The binder covers a mostly helical surface of its target, an Imm30 family immunity protein from Nostoc sp. Hydrophobic side chains line this surface, with a histidine among them, acidic residues nearby and a loop at one end. The binder is a nanobody, and both chains are numbered sequentially as shown, without an antibody numbering scheme.

Target: MNQNNLLAILRQNRLMQTQQQVTDFENALAEIANNPEQQNLSAYHLILDGQCQQPEVMFSLIDFLESFDIEEQIAAFIKVVPQLMINAPEWTKIIHDRILNDDSAFM

Starting nanobody: EVQLQASGGGLVQAGGSLRLSCAASRSILEALIQGWYRQAPGKQRELVASIILGVVTIYPDSVKGRFAISRDNAENTVYLQMNSLKPEDTAVYYCNTLLGRYRLFWGQGTQVTVSS

Predicted starting complex, target first:
Amino acid sequence: MNQNNLLAILRQNRLMQTQQQVTDFENALAEIANNPEQQNLSAYHLILDGQCQQPEVMFSLIDFLESFDIEEQIAAFIKVVPQLMINAPEWTKIIHDRILNDDSAFM
Amino acid sequence: EVQLQASGGGLVQAGGSLRLSCAASRSILEALIQGWYRQAPGKQRELVASIILGVVTIYPDSVKGRFAISRDNAENTVYLQMNSLKPEDTAVYYCNTLLGRYRLFWGQGTQVTVSS
Repeated sequence: MNQNNLLAILRQNRLMQTQQQVTDFENALAEIANNPEQQNLSAYHLILDGQCQQPEVMFSLIDFLESFDIEEQIAAFIKVVPQLMINAPEWTKIIHDRILNDDSAFM
Repeated sequence: EVQLQASGGGLVQAGGSLRLSCAASRSILEALIQGWYRQAPGKQRELVASIILGVVTIYPDSVKGRFAISRDNAENTVYLQMNSLKPEDTAVYYCNTLLGRYRLFWGQGTQVTVSS
């Protein structure tokens, strides 16, 4: 399944108000994680949503974002931070704090 | 190499205001993220304000609406305007700047003391 279809599945199910939405989200995320595409890293960030009802599952998306090289993660994050602050301000703060607390990545 | 000089701290009564400055030794035009942190005795250092690309700001709930971060590229300086100060704002305040992709620099602290 191509990345655009997988991203659409994530976007359609990210509120996680039903078990089916959780399952569909987790399956699409697992498929993306098997073949990650660096050019989509900003689009992966934009899946974050502050209204998600299952934050532990949404945290798996954050873990996936952090599996990329820190340099690439920071660049992609910064590119979309204005939109993230609208859609997911608390998730954006979490990512910001985790980036700035990684002293080994900067020295 | 960037050196950051934090200044503007002092003693102020509750309800008062202070403006902190963080002057950089070189251009901050390439700065990605700049922030203010504070540490009170016996507590962990905590975020007070952050500014991303000079535009997007982040504040914890404890200071939101009272503190404002801003950036002056011409003066290579980041400011923290602190209003409606409370005794619990008493701390040493530190600034930092993430330059480029990998260079995080910290300034030395400036003491802020808020008396009741």

All structures and binding changes here come from a model's predictions for each variant, not from measurement. Substitutions are always in the binder, and each candidate is compared with the running best, initially the starting design.

Q: Do L32F and Y102H improve predicted binding to the target?

A: No, they make it far worse. In CDR1, L32 only grazes target I74 and I78, while Y102 in CDR3 packs against target E71. Phenylalanine adds bulk and histidine offers a smaller ring, but the model cannot place this candidate confidently, so the cause is unclear.

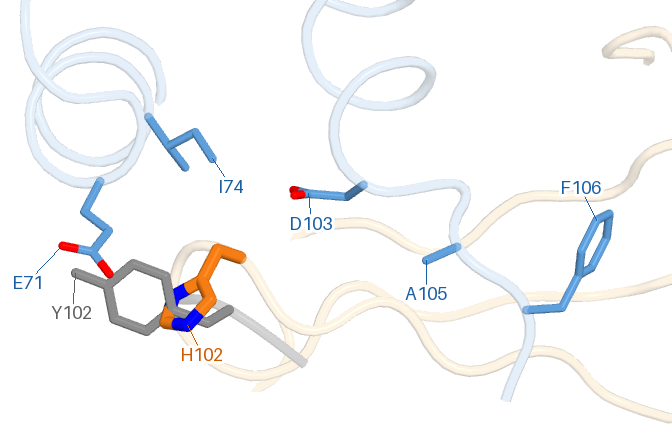
Y102H near target E71, I74 and F106, with the old side chain gray, the new one orange and target residues blue. In every panel, a dashed line is a polar contact in that particular model; a bond that most other predictions lack is treated as absent in the text.

Q: Up, down or flat: how do L32F and N96S affect predicted binding?

A: Down, sharply. F32 packs on target I78, and binder position 96 in CDR3 makes no steady contact before or after. The pose shifts: binder Y37 gains a hydrogen bond to the backbone of target L100, but binder I33 and L47 leave target H96, and binder I58 leaves target M85. Those losses probably outweigh the gains.

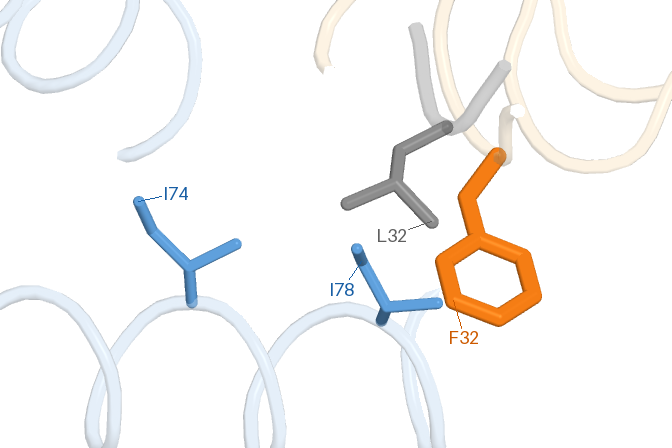
L32F beside target I74 and I78.

Q: What do L32F and I33V do to the modelled affinity?

A: They lower it greatly, leaving no reliable pose. Binder I33 in CDR1 rests on target I78 and H96, which the shorter valine may struggle to reach. L32F has now appeared repeatedly in poor candidates, though never alone.

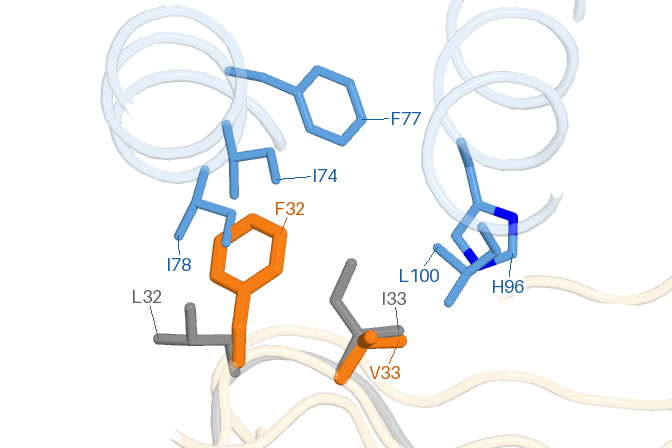
I33V and L32F laid onto the earlier pose, near target I78 and H96.

Q: Might R101F and L104I make this a weaker binder in the prediction?

A: Not weaker, just about equivalent. Binder position 101 in CDR3 has no steady contact as either residue. Nearby I104 keeps leucine's packing on target F106, as suits a hydrophobic side chain of the same size, and binder L98 picks up target I74. The starting design remains the running best.

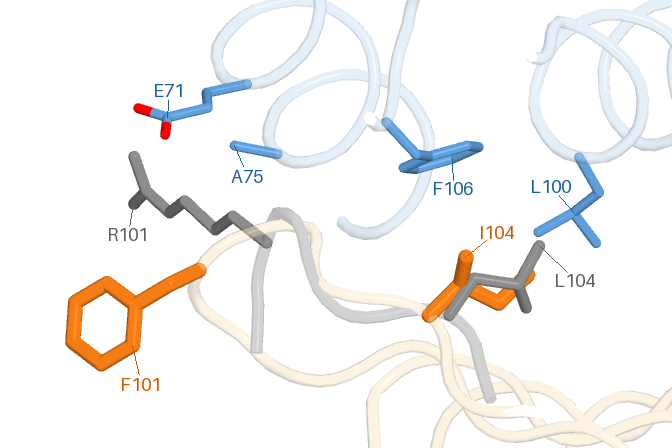
L104I and R101F near target E71, A75, L100 and F106.

Q: Would ordering I58F with Y59R be expected to give me a better binder?

A: No, a much worse one, with no dependable placement. In CDR2, I58 packs on target M85, K93 and H96, while Y59 only brushes K93. A rigid ring may crowd that spot, and arginine could repel the target lysine.

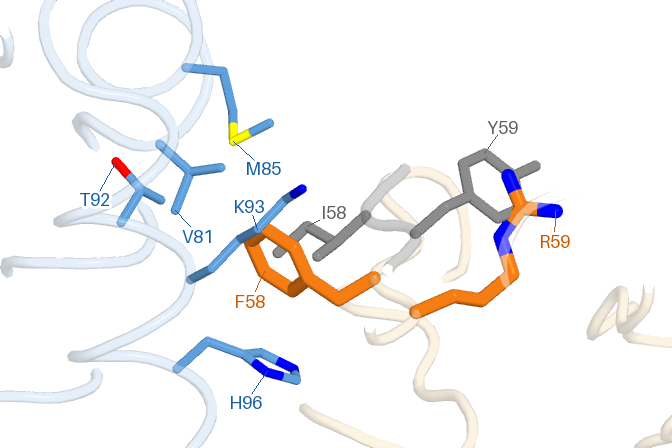
I58F and Y59R near target M85, K93 and H96.

Q: Would L32V with L98D be a stronger or weaker candidate in the model?

A: Far weaker, it seems, and the pose becomes uncertain. Valine shortens a side chain that hardly reaches target I74 and I78. Aspartate puts a charge where binder L98 in CDR3 packs on target F106, plausibly the costlier change.

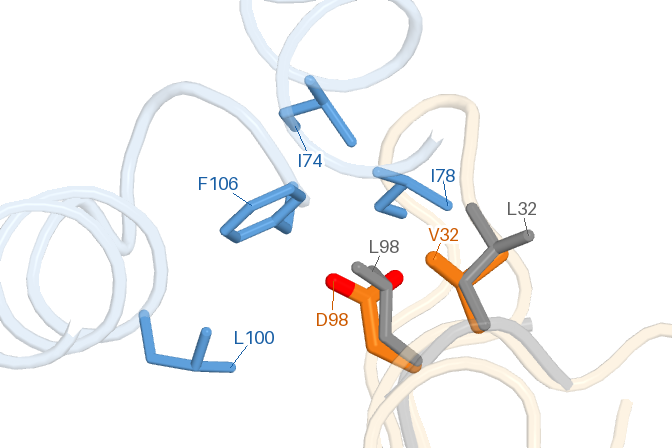
L98D and L32V laid onto the earlier pose, near target I74, I78 and F106.

Q: Do S50D and Y102F improve computed binding?

A: No, they make it far worse, and no trustworthy pose emerges. Binder S50 in CDR2 packs against target H96 and hydrogen-bonds to it, an arrangement a larger, charged residue may upset. Y102F also removes the hydroxyl from the ring that meets target E71.

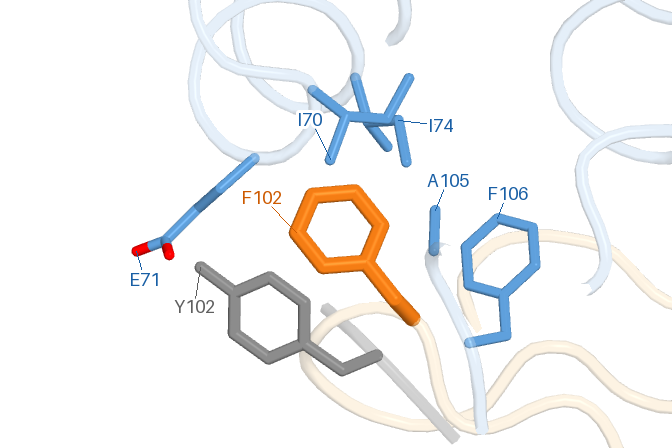
Y102F laid onto the earlier pose, near target I70, E71 and I74.

Q: Up, down or flat: where do S50G and L98I send predicted binding?

A: Down. Glycine loses the hydrogen bond to target H96 and scarcely touches it, and binder V56 leaves target P82. I98 keeps target F106 and adds I74 and L100. Binder I33 also gains target F77, and binder Y37 gains target D97 and L100. The new contacts apparently do not make up for those lost.

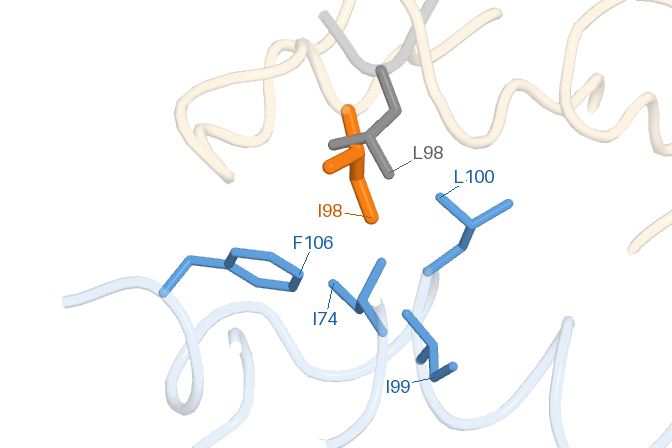
L98I among target I74, L100 and F106.

Q: What do L98I and Y102H do to the expected affinity?

A: They lower it steeply. The CDR3 contacts with target F106 and E71 give way to an uncertain pose. Since I98 packed well in the previous candidate and H102 has fared poorly before, histidine is the likelier culprit, though this is unproven.

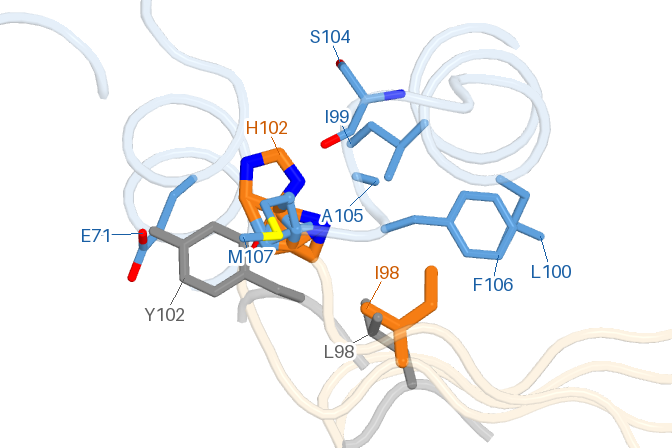
Y102H and L98I near target E71, L100 and F106.

Q: Could you tell me whether N96M and R103G weaken predicted binding?

A: Yes, greatly, and the model settles on no pose. Binder N96 has no steady target contact and binder R103 only skims target F106, so contacts do not explain this. Glycine's flexibility or methionine's bulk might alter the shape of CDR3.

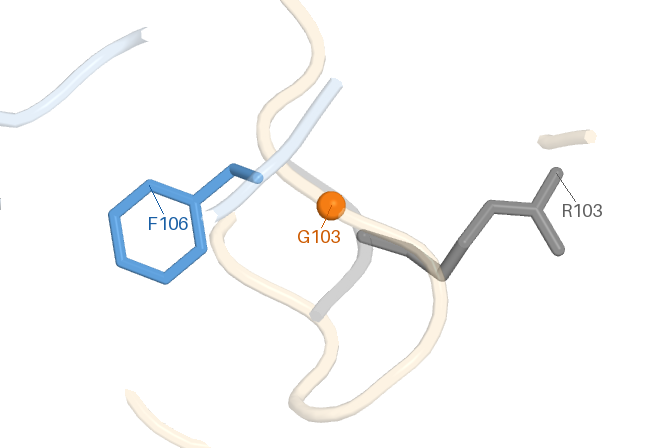
R103G laid onto the earlier pose, near target F106.

Q: Would ordering S50N with I58S give me a better binder, as modelled?

A: No, a far worse one, without a convincing pose. Both CDR2 positions touch target H96. Asparagine can hydrogen-bond but needs more room than S50, while serine gives up most of the nonpolar surface that I58 lays on target M85, K93 and H96.

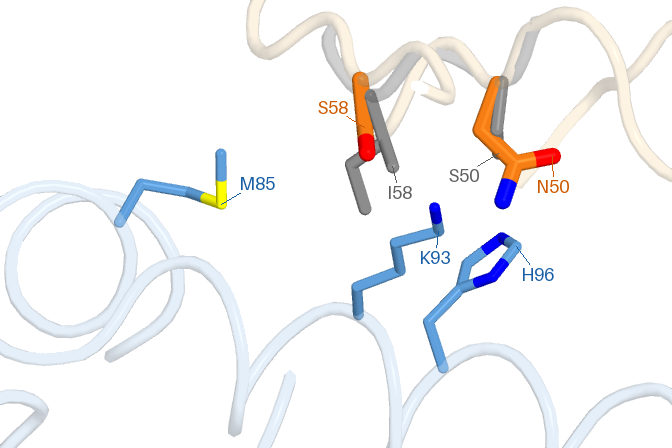
I58S and S50N laid onto the earlier pose, near target M85, K93 and H96.

Q: Is T57R with L104Y predicted to be a stronger or weaker candidate?

A: Much weaker, it seems, with its placement unresolved. Binder T57 in CDR2 lightly touches target M85, and binder L104 packs on target F106. Isoleucine was tolerated at 104, so tyrosine may be too large or polar, although the long, charged arginine could also be responsible.

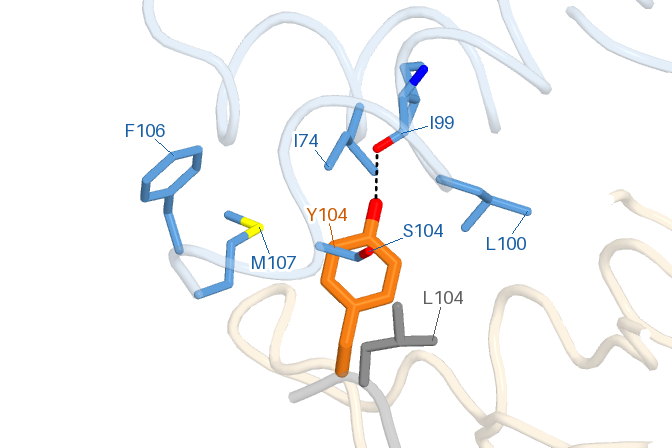
L104Y near target L100, F106 and M107.

Q: Do I52S and L53I improve predicted binding?

A: No, they make it far worse, and the pose is no longer secure. In CDR2, I52 packs on target V81 and L53 on target I78. Serine is a poor partner for valine, and isoleucine's branching near the backbone may change the fit at 53.

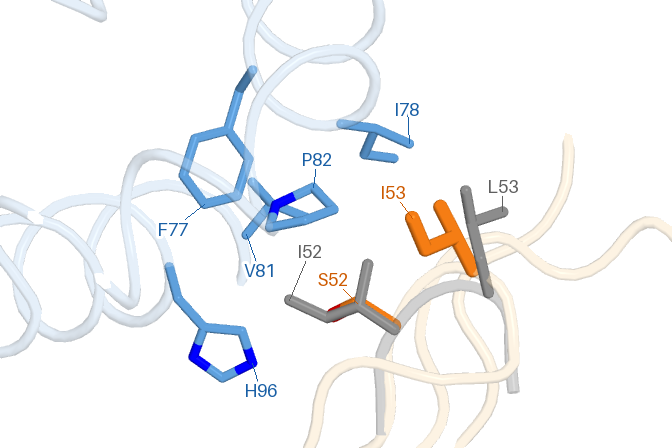
I52S and L53I laid onto the earlier pose, near target I78 and V81.

Q: Up, down or flat: how do L29S and V55E affect modelled binding?

A: Up. Neither position 29 in CDR1 nor 55 in CDR2 contacts the target steadily, before or after, though binder Y102 gains packing on target I70. The contacts offer little explanation; more polar residues away from the interface may help the loops settle. Both substitutions enter the running best.

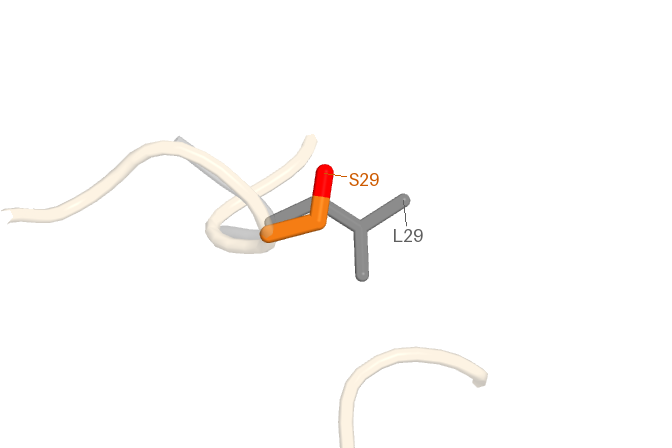
L29S, with no target residue close enough to be drawn.

Q: What do I33F and I52L do to predicted affinity?

A: They lower it drastically, and no clear pose remains. In the running best, I33 packs on target H96 and I52 on target V81. Both replacements are hydrophobic, which suggests that shape matters as well as oiliness at one or both positions.

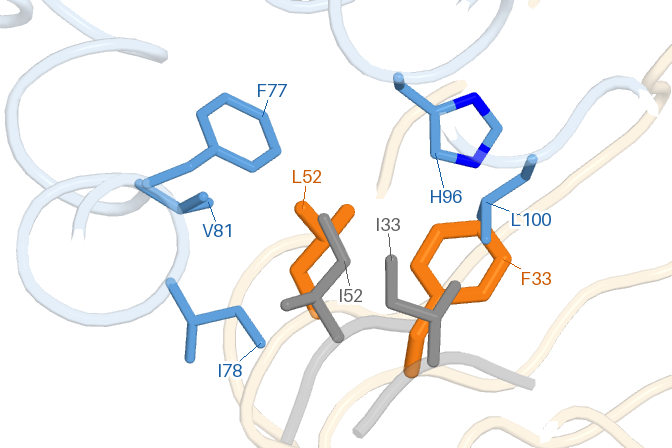
I52L and I33F near target F77, V81 and H96.

Q: I wonder whether I28T and I58L make this a weaker binder in the model?

A: Not weaker, roughly equivalent. Binder position 28 in CDR1 has no steady contact either way. L58 keeps the packing on target M85 and H96 but loses K93, so a similar aliphatic side chain seems sufficient. Neither substitution is kept.

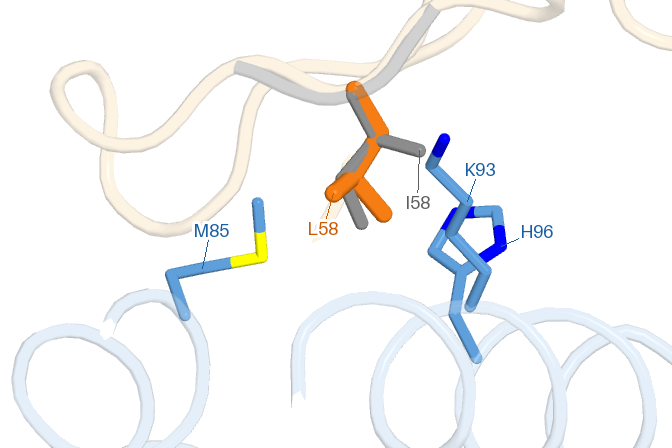
I58L beside target M85, K93 and H96.

Q: Would ordering E30D with Y102R be expected to give me a better binder?

A: Yes, a better one. Binder position 30 in CDR1 still makes no steady contact. Y102 packed on target I70, E71 and I74 and hydrogen-bonded to the E71 backbone. R102 instead forms a salt bridge with E71, packs on it and on target A105 and M107, and hydrogen-bonds to the A105 backbone, while its own backbone bonds to that of M107.

Binder R101 also gains a salt bridge with target E72, and binder I33 regains target I78, although binder D61 comes close to the like-charged target E90. Arginine's charge and reach probably drive the gain, but E30D is not tested separately. Both join the running best.

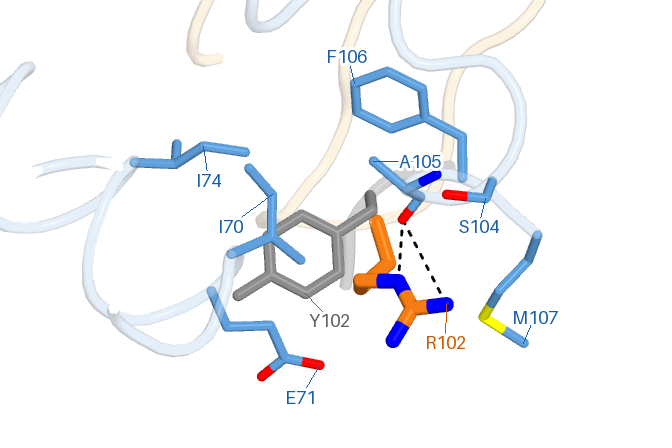
Y102R near target E71, A105 and M107.

Q: Would T57V with L98N be a stronger or weaker candidate by prediction?

A: Far weaker, it seems, with no reliable pose. Valine resembles T57 in shape, at a position that only grazes target M85. Asparagine, like aspartate earlier, puts a polar group where L98 meets target F106, making it the more plausible cause.

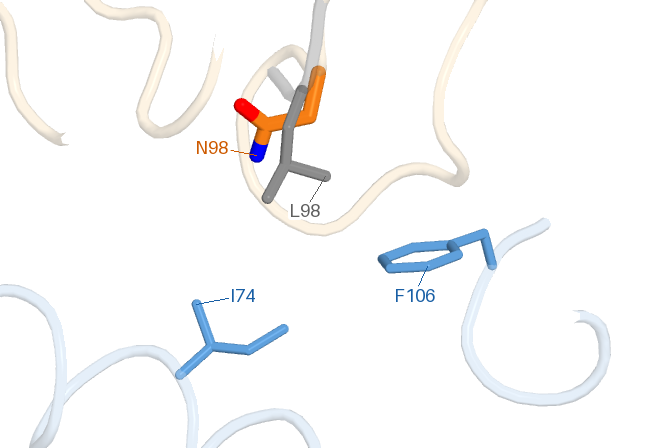
L98N laid onto the earlier pose, near target I74 and F106.

Q: Do S50A and R102Y improve predicted binding?

A: No, they make it far worse. A50 still packs on target H96 but cannot hydrogen-bond through its side chain. Y102 packs on target I70, E71, I74 and F106, giving up the salt bridge and the bonds to A105 and M107. Binder R101 loses target E72, I74 and A75, and a new salt bridge from binder R45 to target D103 evidently does not compensate. Either substitution may contribute.

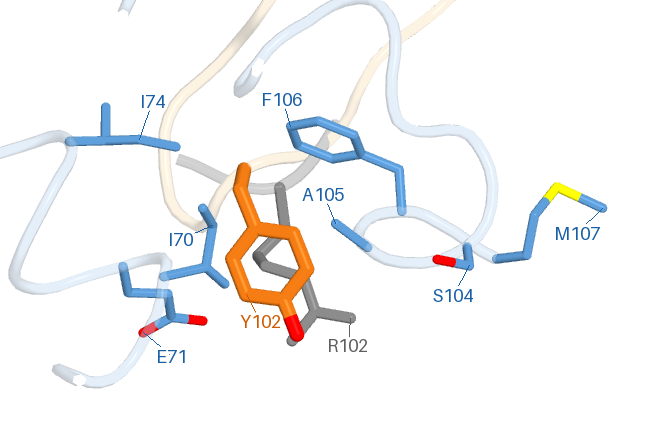
R102Y near target I70, E71, I74 and F106.

The best design overall carries L29S, E30D, V55E and Y102R. It is predicted to bind far better than the start, with a confidently modelled interface.

Final nanobody: EVQLQASGGGLVQAGGSLRLSCAASRSISDALIQGWYRQAPGKQRELVASIILGEVTIYPDSVKGRFAISRDNAENTVYLQMNSLKPEDTAVYYCNTLLGRRRLFWGQGTQVTVSS

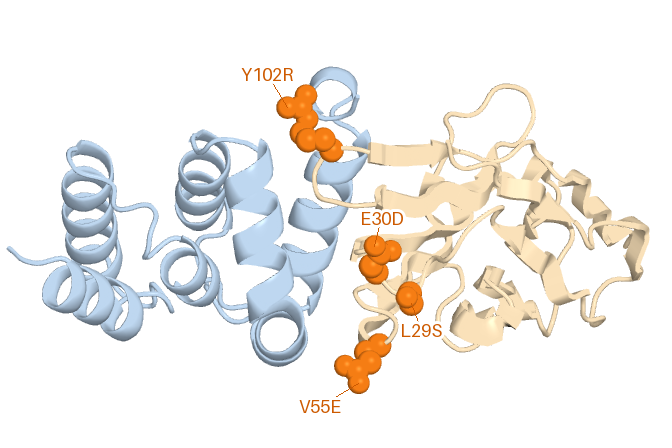
The final complex, with the target pale blue, the binder pale orange and side chains that differ from the start as orange spheres.

The predictions favor a binder that covers the target's hydrophobic helical face with medium-sized aliphatic side chains. Binder I33, I52, L53, V56 and I58 lie over target F77, I78, V81, P82, M85, H96 and L100, while binder L98 and L104 meet target F106. Leucine at 58 and isoleucine at 104 appear tolerable. Target H96, also touched by framework L47, seems to want a small hydrogen-bonding partner, and serine at binder position 50 supplies one. At the acidic edge, the predictions favor binder R101 and R102 against target E72 and E71, with R102 also reaching the backbone of target A105 and M107.

Because substitutions came in pairs, the cautions are inferences. The predictions argue against aromatic rings at binder positions 32, 33, 58 and 104, polar residues at 52, 58 and 98, replacing S50, and histidine or phenylalanine at 102. Polar residues are better placed away from the contact surface, as at binder positions 29 and 55.